The target surface covered by this binder is mostly loops and the ends of strands, with exposed aromatic side chains, a methionine and a few charged groups. It belongs to a DUF1499 domain-containing protein from an unclassified Endozoicomonas, and the sequence shown may be just one domain. The binder is a 91-residue helical minibinder. All structures and binding effects here are computed predictions, not experimental findings.

Target: MSCPDTPNCVSSQATGDQYIAPLVAPESTSKSNTPEIKQTLIDILSRWPRTEVTSNKNNIITAVISSRWMGFKDDLVLVVNNDESVDVRSSSRTGHYDFGVNRERVEELRGDLTR

Starting binder: ESFDSIMDKIMDDPEVKELVKLLKKQKYSPKEKEEAFKKMEKVVKKLKKKYPDNKNIQLLYKFNQFILKFRKKYKDENIALNDLGRFFDKN

The predicted pose of the binder on its target:
Amino acid sequence: MSCPDTPNCVSSQATGDQYIAPLVAPESTSKSNTPEIKQTLIDILSRWPRTEVTSNKNNIITAVISSRWMGFKDDLVLVVNNDESVDVRSSSRTGHYDFGVNRERVEELRGDLTR
Amino acid sequence: ESFDSIMDKIMDDPEVKELVKLLKKQKYSPKEKEEAFKKMEKVVKKLKKKYPDNKNIQLLYKFNQFILKFRKKYKDENIALNDLGRFFDKN
């Protein structure tokens, strides 16, 4: 999961300013149970406003988030790895600047995951 | 008055609804581009006049002026319009 050369994308597999740390399973899922971690992520995303989980096949979750007033779409991709890490990419479909929204979204998910 | 309350109210305005449609287009004719920039400036100036002390409105006005000044530096002015629209949503 890489980013295009624009500041409106962050990824755990990018470098430099686009880099964001992968998510880590909370202590309660340290038993290496991938389905439990995946379901936790889906449950969190289902509670977020204006967020639609668009796919949850295998170890990959995708979601689309719509902005509140203008309805701009951002894409979120989560890949649950065997070692309980979750690779992540959050990106805007349009524009050049995201004003930090994609990074903030991933950090909010990290917080929700650890409660 | 909070920025969120102001934004919720103006989304009922037909002029703002038309602006939202324009700001989300992926392709613009030259006339549509100028229409979008003009409508955006009109809405932002009206907001600045009505809510001069709201910090988020102040920032929106400054960003609109920045975009108008530097729109030609964008690879495509559609991107400048999209960025301007997304700045509205920054909350």

Each trial mutates the best design so far and is compared with it.

## Trial 1: F88R

Problem: Consider F88R, in the binder's fifth helix. Does it raise, lower or preserve predicted binding?

Solution: It lowers it sharply. F88 rests against target M70, whereas the arginine variant cannot be placed reliably on the target. A charged group is probably a poor partner for that greasy methionine.

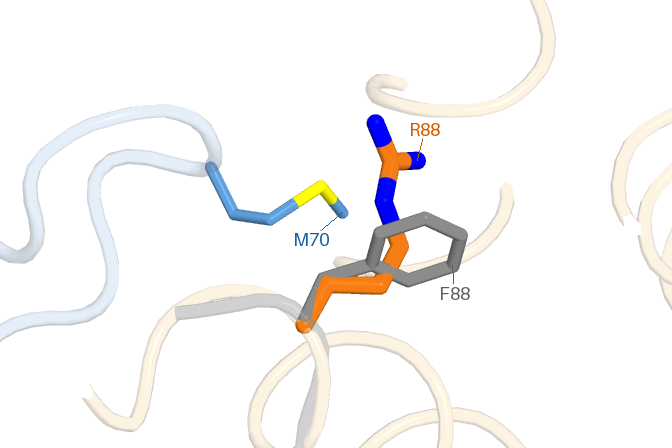
F88R beside target M70, with the old side chain gray, the new one orange and target residues blue. Here and below, any dashes link polar atoms that lie close in one sampled model; the text follows the consensus of the predictions, so the two can differ.

## Trial 2: D89R

Problem: Does D89R, in the binder's tail, push predicted affinity up or down?

Solution: Far down. D89 hydrogen-bonds to target S67 and the backbone of W69 and M70. With arginine, the binding arrangement becomes uncertain. A short carboxylate can accept hydrogen bonds from a loop's backbone, a job that a long, positive donor is unlikely to take over.

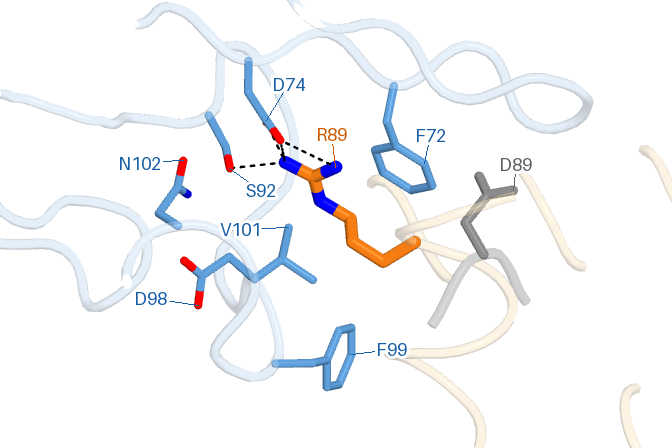
D89R, shown with target residues including F72, D74 and F99.

## Trial 3: D83E

Problem: Tell me what D83E, in the fifth helix, does to predicted affinity.

Solution: It lowers it. D83 lies along target G95, H96 and Y97, hydrogen-bonding to the backbone of the last two. Glutamate keeps the charge but only touches Y97. Its extra methylene seems to carry the carboxylate out of position.

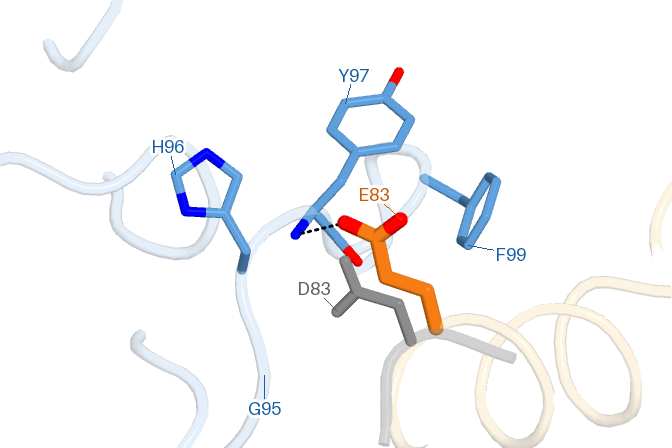
D83E with target G95, H96, Y97 and F99.

## Trial 4: D83Q

Problem: Compared with the best design so far, does D83Q improve predicted binding?

Solution: No, it declines. Glutamine keeps the hydrogen bonds to the target's H96 and Y97 backbone but loses touch with G95. Those bonds alone are evidently not enough. Both replacements are longer than aspartate, which suggests that reach matters here.

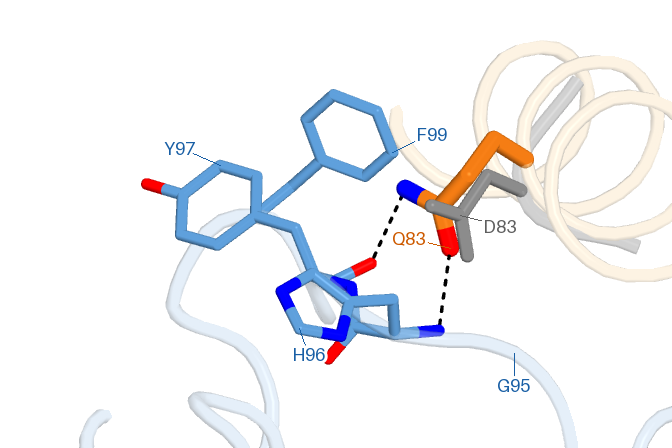
D83Q with target G95, H96, Y97 and F99.

## Trial 5: K24E

Problem: Consider K24E, in the second helix. Does predicted binding rise, fall or hold?

Solution: It falls. K24 lies against target M70 and F72 and hydrogen-bonds to the M70 backbone. Glutamate makes no lasting contact, perhaps because a negative charge suits neither nonpolar side chains nor backbone carbonyls.

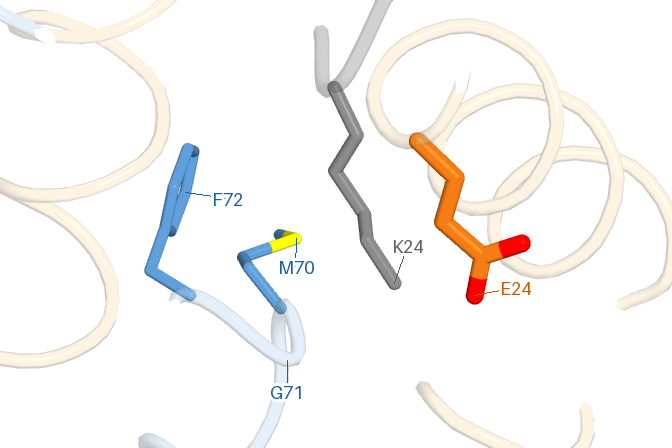
K24E near target M70, G71 and F72.

## Trial 6: K24V

Problem: Which way would you say K24V moves predicted affinity?

Solution: Neither way, it seems, so lysine stays. Valine gives up the hydrogen bond but still touches target M70 and F72. Nonpolar contact appears able to stand in for what lysine offers.

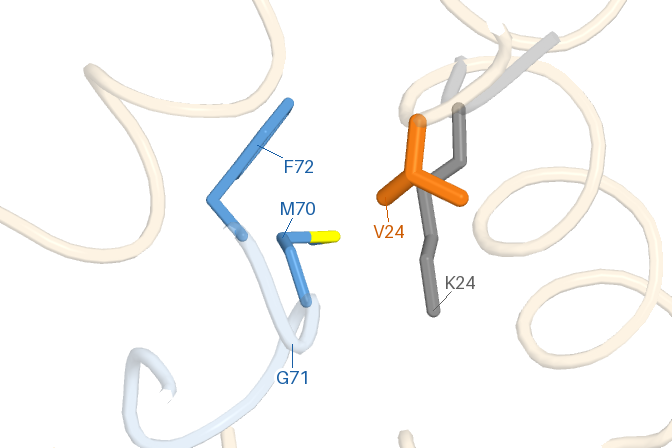
K24V near target M70, G71 and F72.

## Trial 7: K24Y

Problem: What does K24Y do to predicted affinity?

Solution: It raises it, and Y24 is carried forward. Tyrosine lies against target M70 and G71, giving up lysine's hydrogen bond and its contact with F72. Glycine leaves the backbone exposed, and a flat ring plausibly covers that surface better than the other side chains tried.

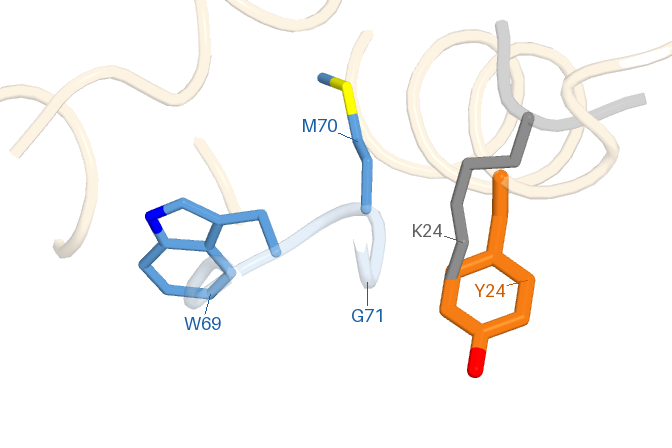
K24Y with target W69, M70 and G71, the old binder laid onto the new pose.

## Trial 8: V20S and I79F

Problem: Is predicted binding improved by V20S in the second helix together with I79F in the fifth?

Solution: No, it declines steeply. V20 touches target W69 and M70, while serine reaches only M70. F79 meets target G95 and H96, as isoleucine does. Binder Y24 also loses its hold on M70 and G71. Weaker nonpolar cover of that loop may be the cause, but the mutations cannot be judged separately.

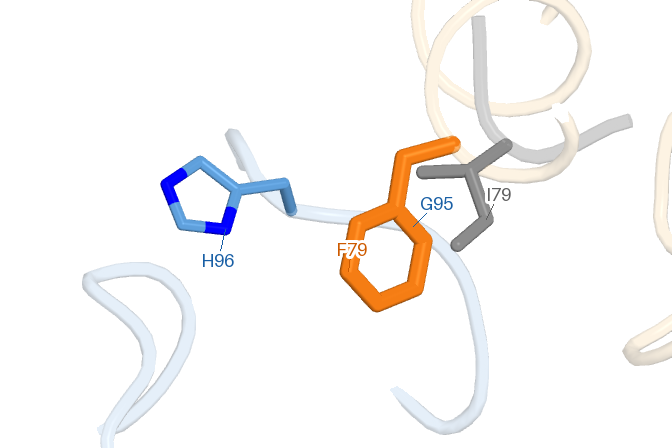
I79F with target G95 and H96.

## Trial 9: N56Q

Problem: Consider N56Q, in the fourth helix. Is predicted binding raised, lowered or preserved?

Solution: It is raised, and Q56 is kept. Neither side chain has a lasting contact with the target, so the interface does not explain the gain. Glutamine generally suits helices better than asparagine and might steady the binder's fold.

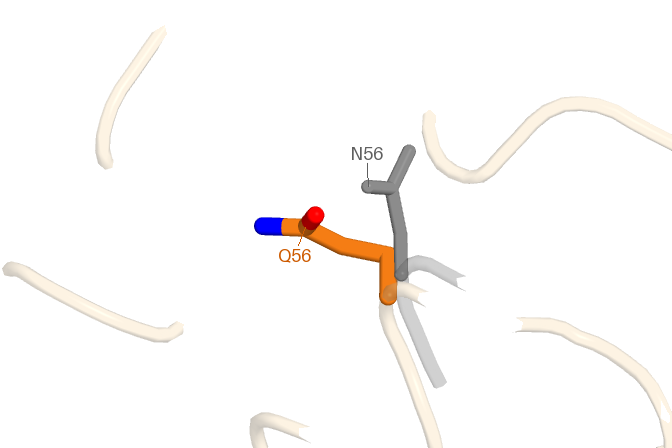
N56Q, with no target residue close enough to be drawn.

## Trial 10: D8P and N91V

Problem: Do D8P in the first helix and N91V at the C-terminus push predicted affinity up or down?

Solution: Far down. D8 forms a salt bridge with target R68, whereas proline merely grazes W69 and tends to disrupt helices. The backbone of N91 hydrogen-bonds to target R50, while V91 has no stable contact. Either loss could account for the drop.

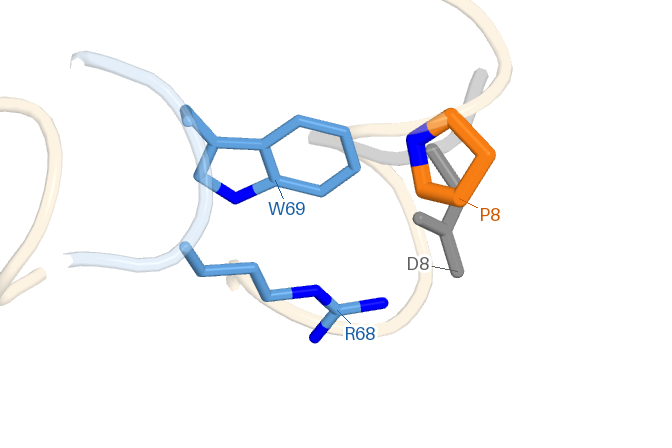
D8P with target R68 and W69.

## Trial 11: F87K

Problem: Tell me what F87K, in the fifth helix, does to predicted affinity.

Solution: It lowers it greatly. F87 sits against target F99, and the lysine variant finds no dependable binding position. A long, positive side chain may be unwelcome beside that ring, though this does not show that an aromatic partner is required.

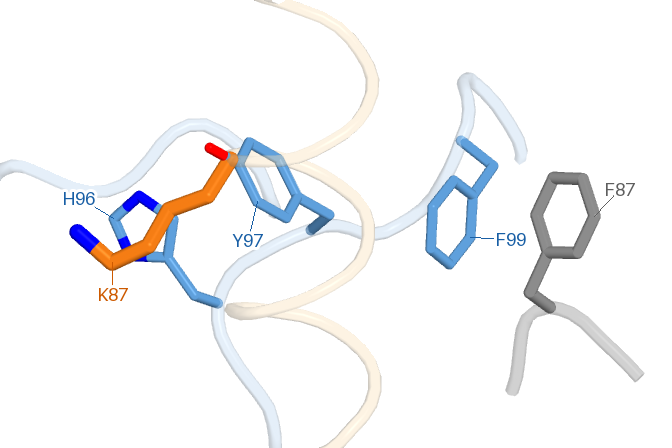
F87K with target H96, Y97 and F99, the variant laid onto the earlier design's pose.

## Trial 12: Y24K

Problem: Against the best design so far, does the reversion Y24K improve predicted binding?

Solution: No, it declines sharply. Tyrosine covers target M70 and G71, but lysine now reaches only G71, and binder V20 slips off target W69. This supports the idea that the ring helps seat the second helix on the loop.

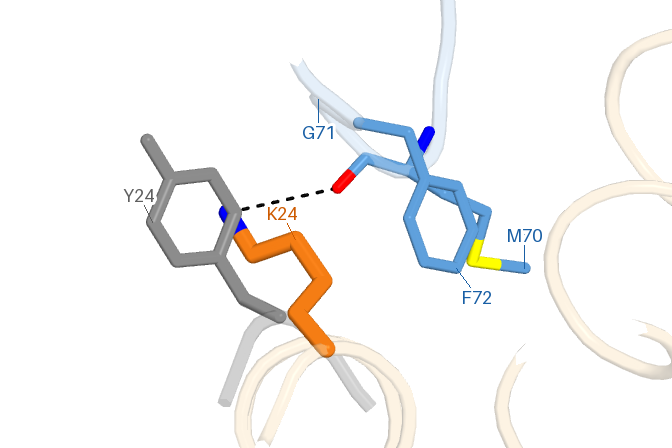
Y24K with target M70, G71 and F72, the old binder laid onto the new pose.

## Trial 13: M11E and N82Q

Problem: Consider M11E in the first helix with N82Q in the fifth. Do they raise, lower or preserve predicted binding?

Solution: They lower it greatly. M11 leans on target W69, a contact glutamate does not keep. N82 lies against target F72 and T94, while glutamine only brushes them and G95. Losing a nonpolar partner for tryptophan is a plausible cause, although neither mutation is tested alone.

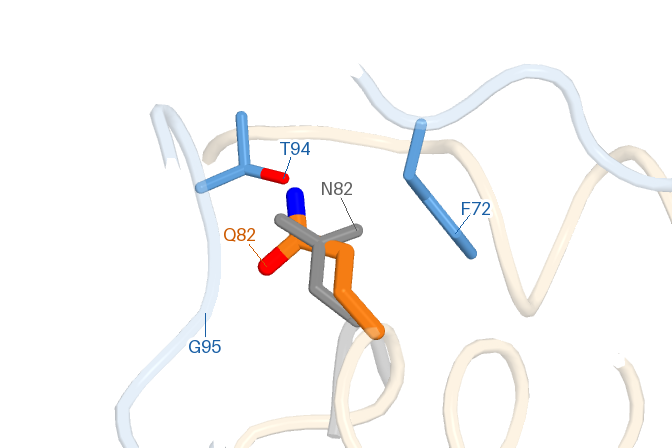
N82Q with target F72, T94 and G95.

## Trial 14: N82M

Problem: In your view, does N82M alone move predicted affinity up or down?

Solution: Neither, apparently, and N82 stays. Methionine keeps the contact with target T94 but loses F72, while binder D4 and D8 gain contacts with target R68 or W69. Position 82 does not seem to need an amide.

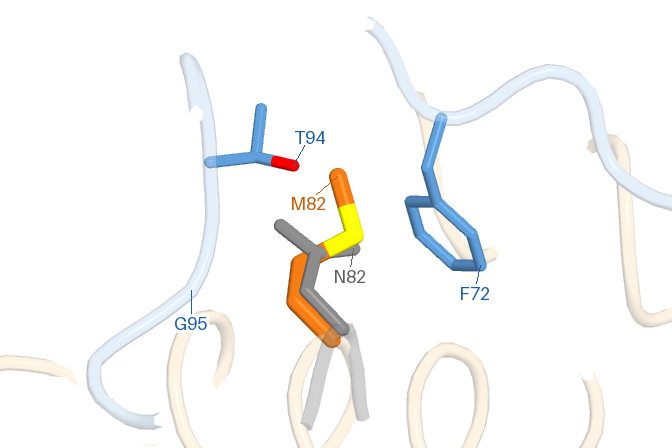
N82M with target F72, T94 and G95.

## Trial 15: M7W and I79A

Problem: What do M7W in the first helix and I79A in the fifth do to predicted affinity?

Solution: They lower it steeply. M7 touches target W69, but the bulkier tryptophan does not settle against it. I79 covers target G95 and H96, while alanine scarcely reaches G95. Contact thins at two separate sites, and the blame cannot be divided.

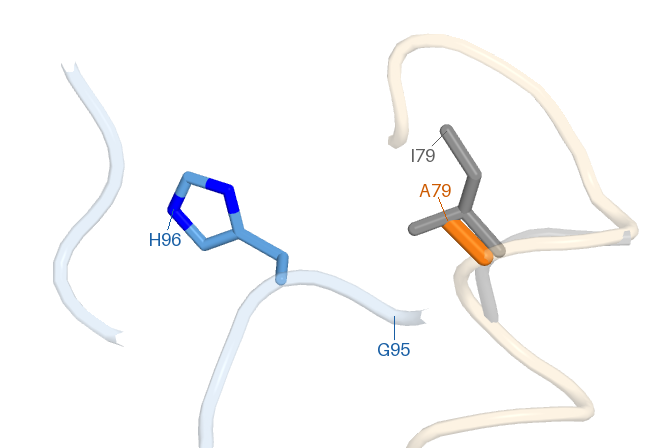
I79A with target G95 and H96.

## Trial 16: G85V

Problem: Does G85V, in the fifth helix, have better predicted binding than the best design so far?

Solution: No, it is on a par, and G85 stays. Valine turns a glancing approach to target M70 and F72 into firm contact. However, binder V20, Q26 and N82 lose contacts with target W69, G71 and T94, respectively, which may cancel the benefit.

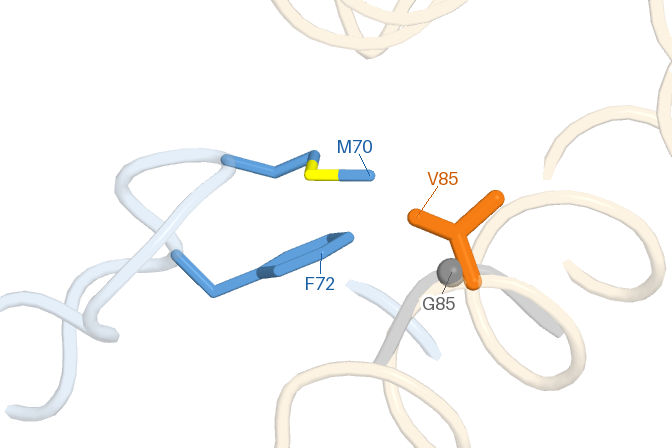
G85V with target M70 and F72.

## Trial 17: L59M and F87N

Problem: Consider L59M in the fourth helix with F87N in the fifth. Does predicted binding rise, fall or hold?

Solution: It rises, and both are carried forward. Position 59 has no lasting target contact before or after, and N87 touches target F99 as phenylalanine does. These contacts do not explain the gain, and neither mutation can claim it alone. Still, in this pairing a small, neutral amide is accepted where lysine fares badly.

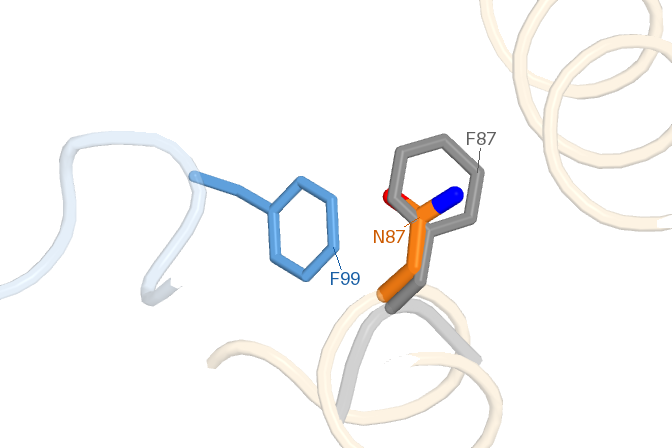
F87N beside target F99.

## Trial 18: R86W

Problem: Does R86W, in the fifth helix, push predicted affinity up or down?

Solution: Far down. R86 lies against target F72 and F99, forms a salt bridge with D74 and hydrogen-bonds to S92, despite the like charge of target R105 nearby. The tryptophan variant has no trustworthy placement. Its ring presumably cannot replace arginine's combination of reach, charge and hydrogen bonding.

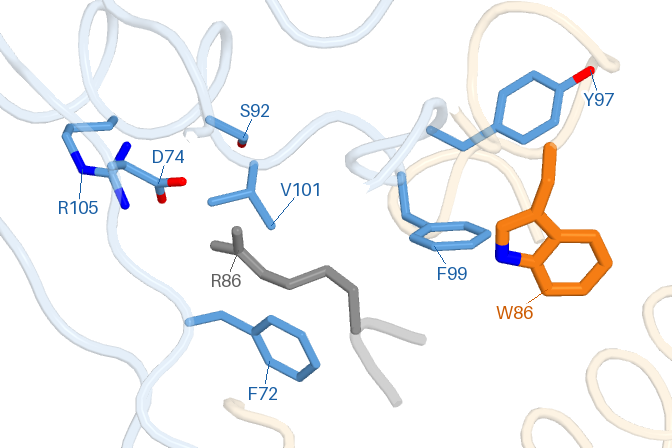
R86W with target residues including F72, D74, S92 and F99, the variant laid onto the earlier design's pose.

## What this target wants

The best design overall comes from trial 17 and carries K24Y, N56Q, L59M and F87N. Its predicted binding is far better than that of the start, and its interface is modelled with confidence.

Final binder: ESFDSIMDKIMDDPEVKELVKLLYKQKYSPKEKEEAFKKMEKVVKKLKKKYPDNKQIQMLYKFNQFILKFRKKYKDENIALNDLGRNFDKN

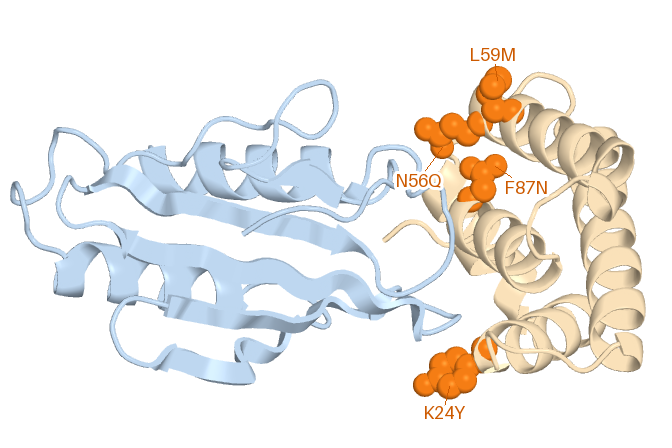
The final complex, with the target pale blue, the binder pale orange and the side chains that differ from the start as orange spheres.

The predictions favor nonpolar cover for target W69 and M70, supplied by binder M7, M11, V20, L23 and F88, with tyrosine at 24 lying across M70 and G71. Binder I79 similarly covers target G95 and H96. The evidence is direct for positions 24 and 88, but comes only from paired mutations for 7, 11, 20 and 79, and L23 is untested.

They also favor precisely placed polar groups: short aspartates at binder positions 83 and 89 to meet the target's loop backbones, and arginine at 86 to reach target D74 and S92 while touching F72 and F99. The salt bridge from binder D8 to target R68 persists, though its separate value is unknown. Positions 82 and 85 tolerate some change, and 87 accepts phenylalanine or, alongside M59, asparagine.

The changes to avoid, on these predictions, are positive charges at binder positions 87, 88 and 89, a charged residue in place of Y24, longer side chains at 83 and tryptophan at 86. Adding contact at one spot does not ensure better predicted binding, and a position away from the target, such as 56, can still matter.